# Interface chemistry of a minibinder designed against a bacterial BolA/IbaG protein

The target is a bacterial protein of the BolA/IbaG family, associated with iron-sulfur metabolism. Its site spans several strands and the helices and loops beside them, mixing nonpolar surface with charged side chains.

Target sequence: MKLCDQIQKALEAHFKTVLIRDERGDGHFVQVVCVDDIFNGQSLVARSRGINKVVLPWQEKVHAWSVKGFTFDEWERKKDTFEYQQYQHYPKY

Starting minibinder, 77 residues: SLSEEEIEDYLRLFVGNAYLGNHEEIRDLANEVKDKEVLERAIRRLEDKLINSGLDEERIERVKEAIRIIREVIRER

Computed backbone of the complex, before any changes:
């Protein structure tokens, strides 16, 4: 099972919507978006801390890594921007 | 105050966003962190990456810009 498939499954156990961008297609530069209203009222670091706890087993395998949590209202404003159009669900089938 | 574990979480976020060129996120994180010492540690971590991590030219420029942004946030306080 590919690295991003494993990360996707682990995060989906905790967050409603999970999208991943593998910047170079080789699993070394991975960006994660989690969308869930559980993030309401949380600071940026609190949101990221919650995501990082789930992905900790993979952090040594990924060279560079970014995680970001949005509420659904926030994501509605971001999802169609150029910045976020390269995020996708894994597996890609 | 932040625990060492929480500080390390911030440092990892600064490094990852710096490598990926997410400079708005760098500014947002830097503005959220109240403790200047944590921001100074983030700068030192990024400077170490410039020296010791064999970064390509693109990553070098991204990391340099991240450092500049964090320094701006510190200065404006």
């Amino acid at each position: 099972m590919k690295l991003c498939d494993q990360i996707q499954k682990a995060l989906e156990a905790h967050f409603k919507t999970v999208l991943i961008r593998d910047e170079r297609g080789d699993g070394h530069f991975v960006q994660v978006v989690c969308v869930d209203d559980i993030f309401n009222g949380q600071s940026l670091v609190a949101r990221s801390r919650g995501i990082n706890k789930v992905v900790l087993p993979w952090q040594e395998k990924v060279h560079a890594w970014s995680v970001k949590g949005f509420t659904f209202d926030e994501w509605e404003r971001k999802k169609d921007t150029f910045e976020y159009q390269q995020y996708q669900h894994y597996p890609k089938y | 105050s932040l625990s060492e574990e929480e500080i390390e979480d911030y440092l990892r976020l600064f490094v990852g966003n710096a490598y990926l060129g997410n400079h708005e996120e760098i500014r947002d994180l830097a503005n959220e962190v109240k403790d200047k010492e944590v921001l100074e540690r983030a700068i030192r971590r990024l400077e170490d990456k410039l020296i010791n991590s064999g970064l390509d030219e693109e990553r070098i420029e991204r990391v340099k810009e991240a450092i500049r942004i964090i320094r701006e946030v510190i200065r404006e306080r």

Initially, the binder's first helix runs from target Val45, Ser48 and Arg49 to the strands bearing Phe29, Gln31 and Ser66. Its second helix meets target Leu44 and Lys68, and its fourth faces target Glu23 and Arg24. All structures here, and every verdict on binding, come from calculation rather than measurement. Each trial mutates the best binder so far, called the parent, and is compared with it.

1. Mutating glutamate 24 to serine leaves computed binding about the same. The glutamate, in the second helix, lies near the like charge of target Glu83, whereas serine hydrogen-bonds to that residue. Trading an apparent repulsion for a polar contact brings no evident benefit, and the parent is kept.

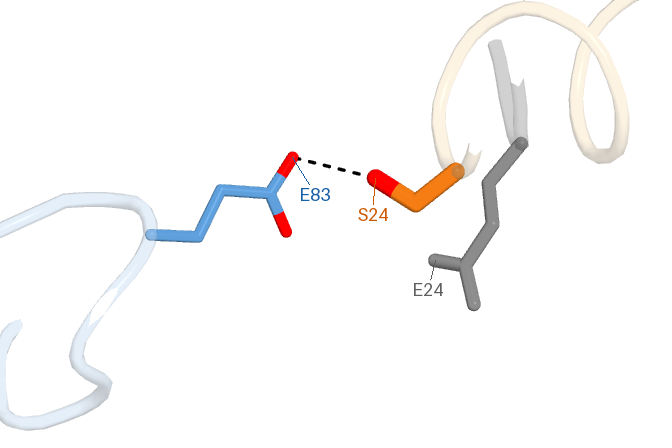
Binder glutamate 24 to serine beside target Glu83, with the old side chain gray, the new one orange and the target blue. Throughout, dashed lines are the polar contacts of just the one model drawn; the discussion ignores those that don't recur across predictions.

2. With glutamate 5 changed to methionine, expected affinity is essentially unaltered. This first-helix glutamate only grazes target Arg49, and methionine finds no lasting partner, so there appears to be little at stake. The mutation is not retained.

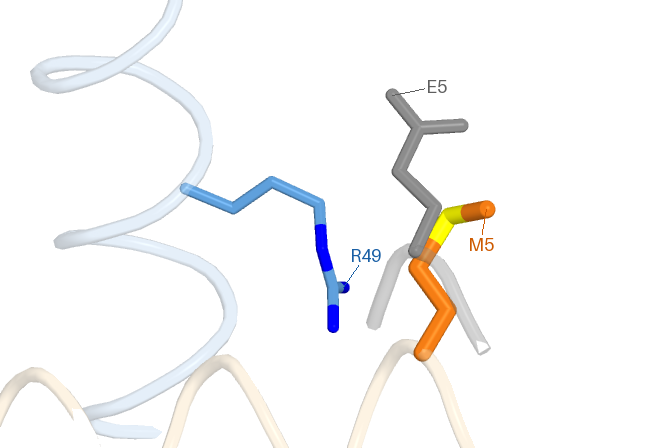
Binder glutamate 5 to methionine, with target Arg49.

3. The combination of glutamate 32 to aspartate and leucine 55 to tryptophan is disfavored by the calculation. In the parent, which stands, Glu32 rests against target Ser43 and Leu44 and hydrogen-bonds to the backbone of Leu44 and Val45, while binder Leu55 sits in a loop without stable target contact. The mutant cannot be placed reliably, and neither mutation can be blamed separately.

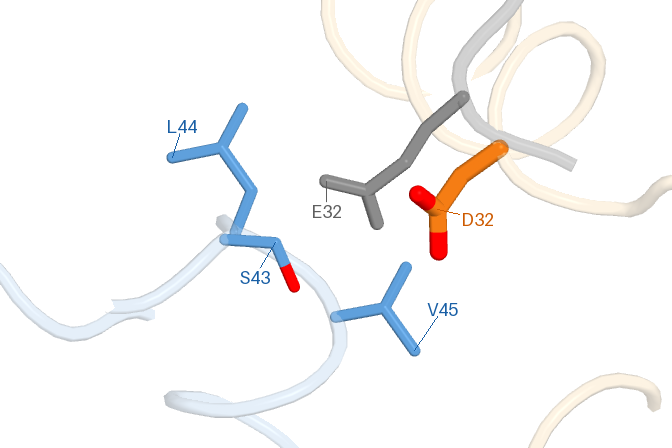
Binder glutamate 32 to aspartate, with target Ser43, Leu44 and Val45.

4. Changing glutamate 6 to tyrosine makes no clear difference to predicted binding. The ring lies against target Val45 and Arg49, where the glutamate merely brushed Arg49. Extra contact at this end of the first helix is not enough to displace the parent.

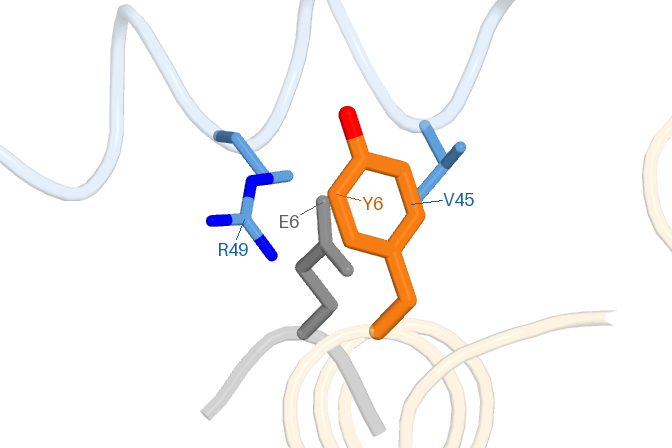
Binder glutamate 6 to tyrosine, with target Val45 and Arg49.

5. The calculation is indifferent to the mutation of asparagine 22 to tyrosine. This loop asparagine scarcely reaches target Gln31 and Ser66. Tyrosine contacts both, along with target Lys68, Tyr84 and Tyr87, and hydrogen-bonds to the last. Further hydrogen bonds join binder Asn17 to target Lys68 and, through backbone, binder His23 and Glu24 to target Glu83. The contacts do not explain why so much yields so little. The parent remains.

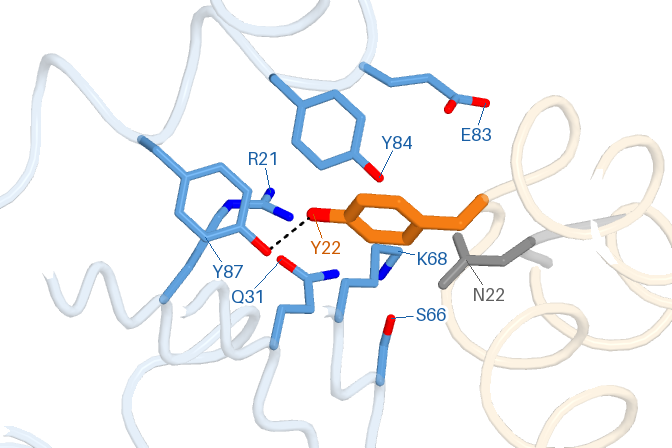
Binder asparagine 22 to tyrosine, with target residues including Gln31, Ser66, Lys68, Tyr84 and Tyr87.

6. Mutating leucine 13 to tyrosine is expected to reduce affinity. Leucine projects from the first helix onto target Ser48, and the tyrosine variant gives no dependable model of the complex. A plausible inference is that the space suits an aliphatic side chain but not a long, rigid ring. Leucine stays.

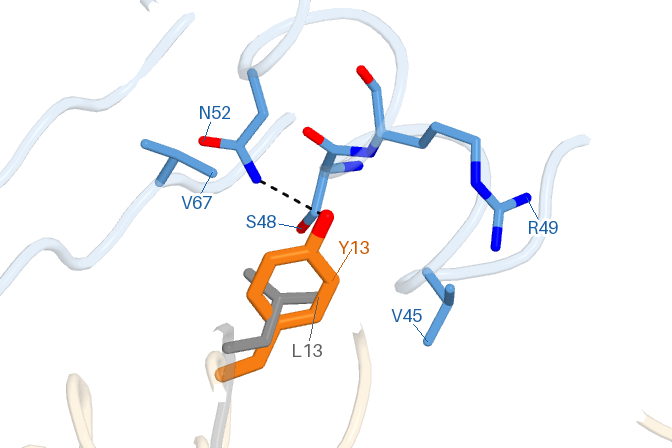
Binder leucine 13 to tyrosine, with target Val45, Ser48, Arg49, Asn52 and Val67.

7. Computed binding holds steady when tyrosine 19 to methionine is paired with glutamate 32 to aspartate. Methionine preserves the tyrosine's contact with target Ala64. The shorter aspartate gives up the glutamate's packing and backbone hydrogen bonds and only skims target Val45. The pair is not adopted, but it shows that aspartate can be tolerated, casting some suspicion on the tryptophan in trial 3.

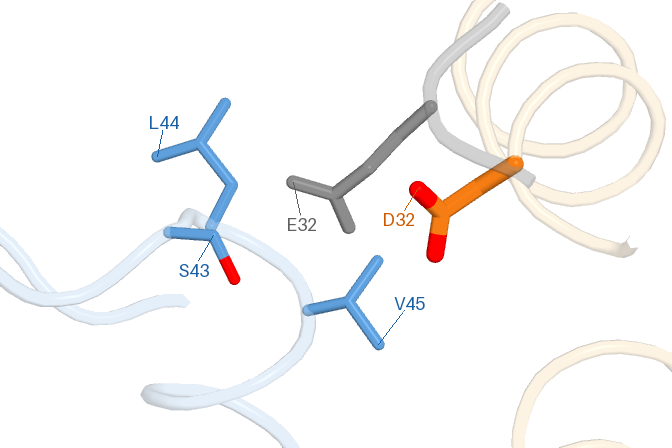
Binder glutamate 32 to aspartate beside target Ser43, Leu44 and Val45.

8. A design carrying leucine 13 to phenylalanine and glutamate 32 to aspartate is predicted to bind worse. Its placement is uncertain, so the fate of the parent's contacts with target Ser48 and Ser43 to Val45 is unknown. Trials 6 and 7 suggest that the ring at position 13 is the likelier cause, although it is not isolated here. Both mutations are dropped.

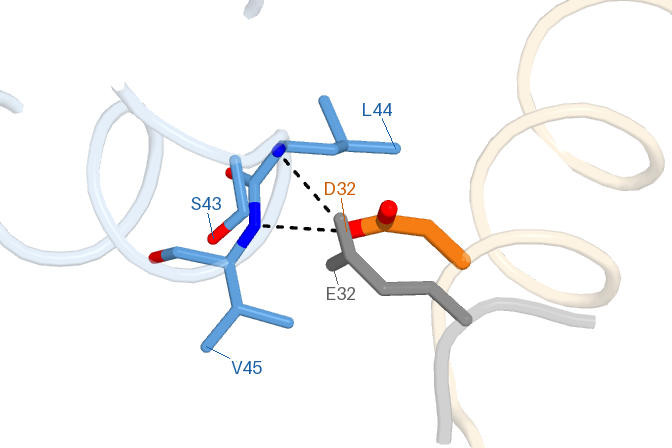
Target Ser43, Leu44 and Val45 around binder glutamate 32 to aspartate.

9. Leucine 20 to methionine, together with asparagine 22 to aspartate, is favored by the calculation. Methionine keeps the leucine's contacts with target Phe29, Gln31, Trp65 and Ser66 and adds Val30 and Ala64, perhaps because an unbranched chain settles more easily across the strands. Aspartate turns a marginal loop contact into a salt bridge with target Lys68, despite approaching the acidic Glu83. Binder Glu58 also ceases to lie near the like charge of target Glu23. Either mutation or both may be responsible, and both enter the parent.

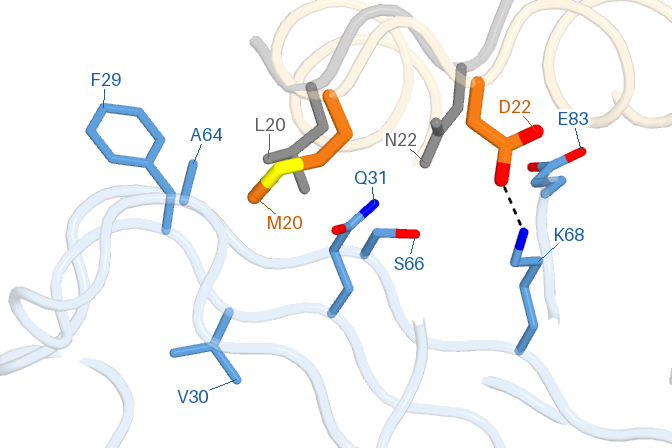
Binder leucine 20 to methionine and asparagine 22 to aspartate, with target Phe29, Val30, Gln31, Ala64, Ser66, Lys68 and Glu83.

10. On mutating aspartate 22 to asparagine and glutamate 25 to lysine, computed binding goes down sharply. In the parent both acids meet target Lys68, Asp22 through a salt bridge and Glu25 through packing. No trustworthy arrangement emerges for the mutant, but neutralizing one acid and reversing the other plausibly turns attraction to that lysine into repulsion. The parent is kept.

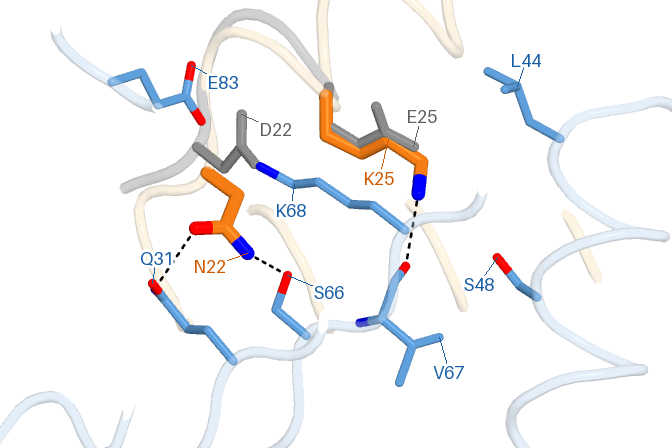
Binder aspartate 22 to asparagine and glutamate 25 to lysine, with target residues including Gln31, Leu44, Lys68 and Glu83.

11. The mutation of glutamate 32 to glutamine is strongly disfavored by the calculation. Glutamate hydrogen-bonds to the backbone of target Leu44 and Val45 at the start of a helix, where exposed amide groups generally welcome a negative charge. The mutant's contacts cannot be established. Since aspartate is tolerated in trial 7, albeit in a different background, charge may matter more than length here. Glutamate is retained.

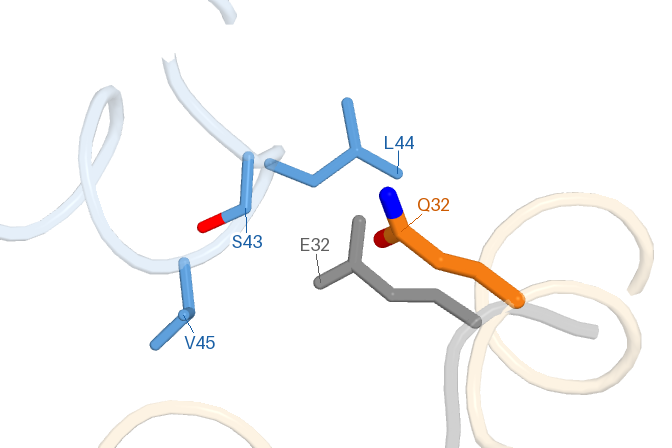
Binder glutamate 32 to glutamine, with target Ser43, Leu44 and Val45.

12. Combining methionine 20 to arginine with glutamate 32 to aspartate is expected to reduce affinity greatly. No reliable bound structure is obtained. Arginine would bring a charge onto the largely nonpolar strand surface that methionine covers, which may be costly, although the shortened acid beside target Leu44 could contribute too. Neither mutation is carried forward.

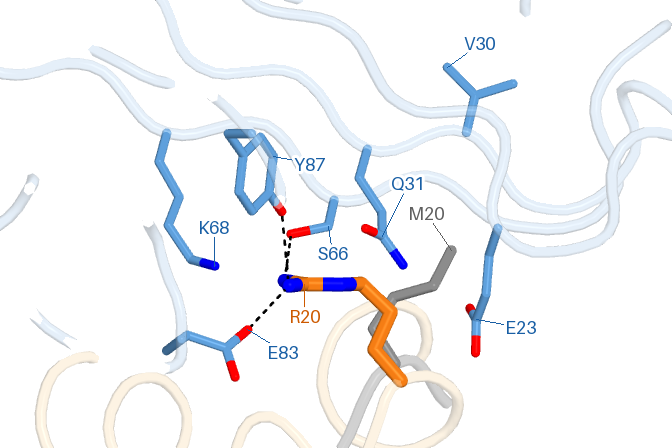
Binder methionine 20 to arginine, with target residues including Glu23, Val30, Gln31 and Ser66.

13. With tyrosine 10 to methionine and aspartate 28 to tyrosine, the design is predicted to bind worse. In the parent, Tyr10 leans on target Val45 from the first helix, and Asp28 makes glancing contact with target Leu44 from the second. The mutant's position is unresolved, leaving open whether removing one ring or adding the other does the harm. The parent stands.

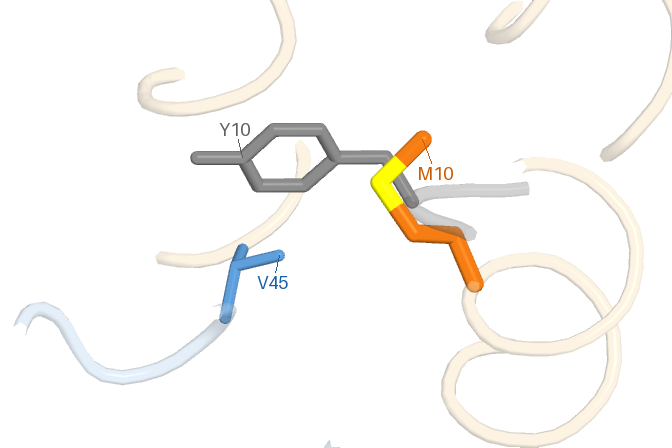
Binder tyrosine 10 to methionine, with target Val45.

14. Changing both glutamate 24 and glutamate 25 to glutamine leaves predicted affinity roughly where it was. Position 24 loses a salt bridge to target Lys78, present in this parent, but also escapes the like charge of target Glu83, and these effects may cancel. Gln25 still lies against target Lys68. Elsewhere, binder Met20 gains contact with target Glu23, and binder Asp9 loses its packing against target Arg49. Neither glutamate's charge seems essential, and the parent is unchanged.

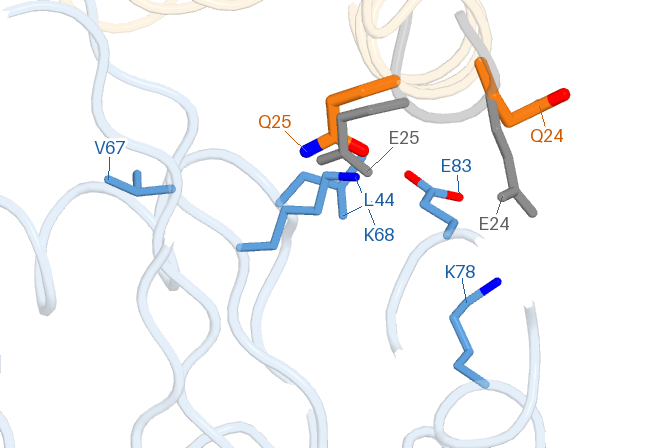
Binder glutamates 24 and 25 to glutamine, with target Leu44, Val67, Lys68, Lys78 and Glu83.

15. When asparagine 17 is mutated to serine, computed binding goes down. Asparagine reaches from the first helix to hydrogen-bond with target Ser66, whereas serine holds no persistent contact. Although also polar, it is probably too short to span the gap, and asparagine stays.

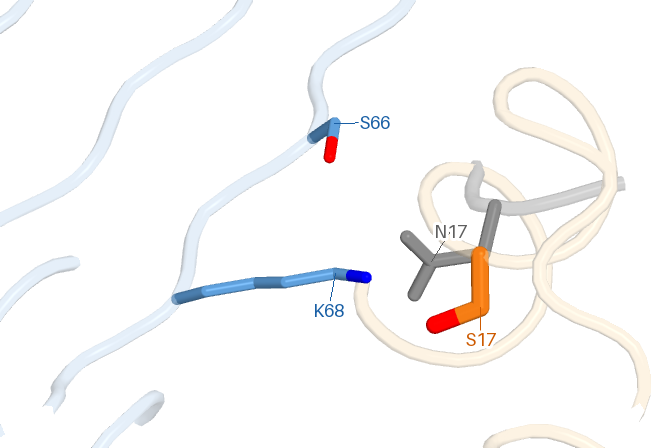
Binder asparagine 17 to serine, with target Ser66 and Lys68.

16. Mutating aspartate 22 to histidine is disfavored by the calculation. Histidine hydrogen-bonds to target Gln31, Ser66 and Lys68 and rests against Gln31 and Glu83, while binder Asn17 gains a hydrogen bond to target Lys68. The salt bridge to that lysine is lost, however. This single mutation suggests that the charge pair is worth more than the added neutral contacts, and aspartate is kept.

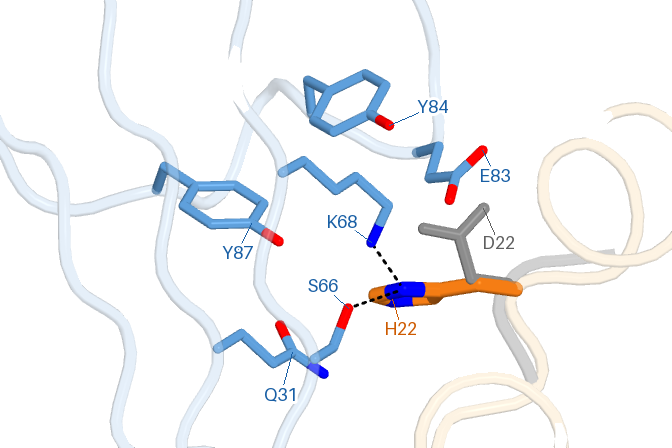
Binder aspartate 22 to histidine, with target residues including Gln31, Ser66, Lys68 and Glu83.

17. Changing aspartate 9 to glutamate is expected to enhance affinity. Both acids lie against target Arg49 and form a salt bridge with it, but glutamate also touches target Val45. The extra methylene probably adds nonpolar contact from the first helix without sacrificing the charge pair. This design becomes the parent.

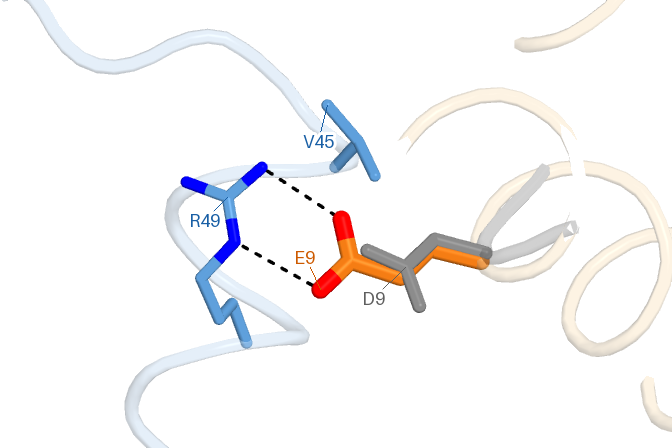
Binder aspartate 9 to glutamate, with target Val45 and Arg49.

18. With glutamate 25 mutated to tyrosine, computed binding goes up markedly. Glutamate contacts only target Lys68, whereas tyrosine lies against Leu44, Lys68 and Phe70 and has a backbone hydrogen bond with target Glu83. Binder Asn17 gains a hydrogen bond to target Lys68, and binder Asp22 now packs against that lysine and hydrogen-bonds to target Gln31. Because glutamine brings no gain in trial 14, the benefit probably comes from the ring covering nonpolar surface more than from removing charge. The mutation is adopted.

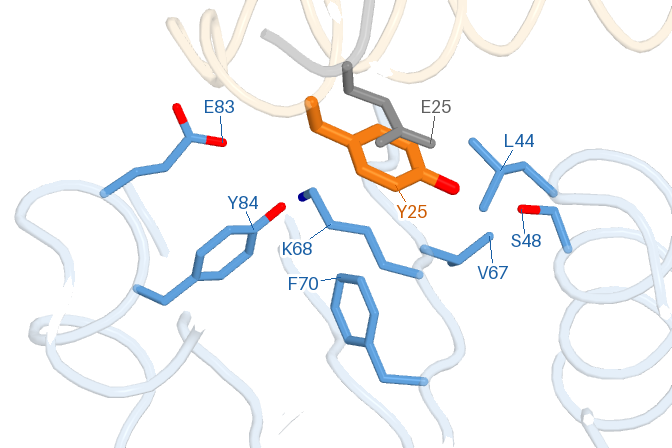
Binder glutamate 25 to tyrosine, with target residues including Leu44, Lys68, Phe70 and Glu83.

The best design overall is that of trial 18, which carries aspartate 9 to glutamate, leucine 20 to methionine, asparagine 22 to aspartate and glutamate 25 to tyrosine. It is predicted to bind far better than the starting design, and its interface is modelled with confidence.

Final sequence: SLSEEEIEEYLRLFVGNAYMGDHEYIRDLANEVKDKEVLERAIRRLEDKLINSGLDEERIERVKEAIRIIREVIRER

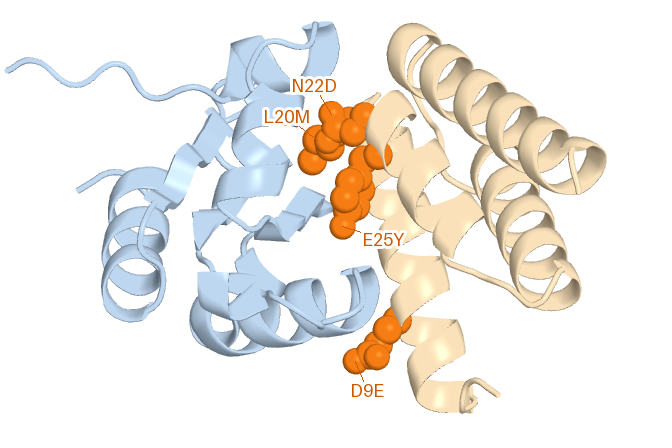
The whole final complex, with the target pale blue, the binder pale orange and side chains that differ from the start as orange spheres.

Against this target, the predictions favor nonpolar packing flanked by well-placed acids. The packing comes from an aromatic ring at binder position 25, against target Leu44, Lys68 and Phe70, a flexible hydrophobic chain at 20 across the strands, and leucine at 13 beside target Ser48. The favored acids are glutamate at 9 for target Arg49, aspartate at 22 for target Lys68, and a carboxylate at 32 for the backbone around target Leu44. Binder position 17 suits a hydrogen-bonding group with the reach of asparagine. In the final model, binder Tyr10 and Leu29 cover target Val45 and Leu44, and binder Arg59 and Arg62 pair with target Glu23, though none is tested alone.

The predictions argue against aromatic rings at binder position 13, serine at 17 and loss of the negative charge at 22 or 32. Positive charges at 20 and 25 also look unfavorable, on the weaker evidence of paired mutations. Added contacts alone are a poor guide: tyrosine enlarges the interface at positions 6, 22 and 25, yet raises computed binding only at 25.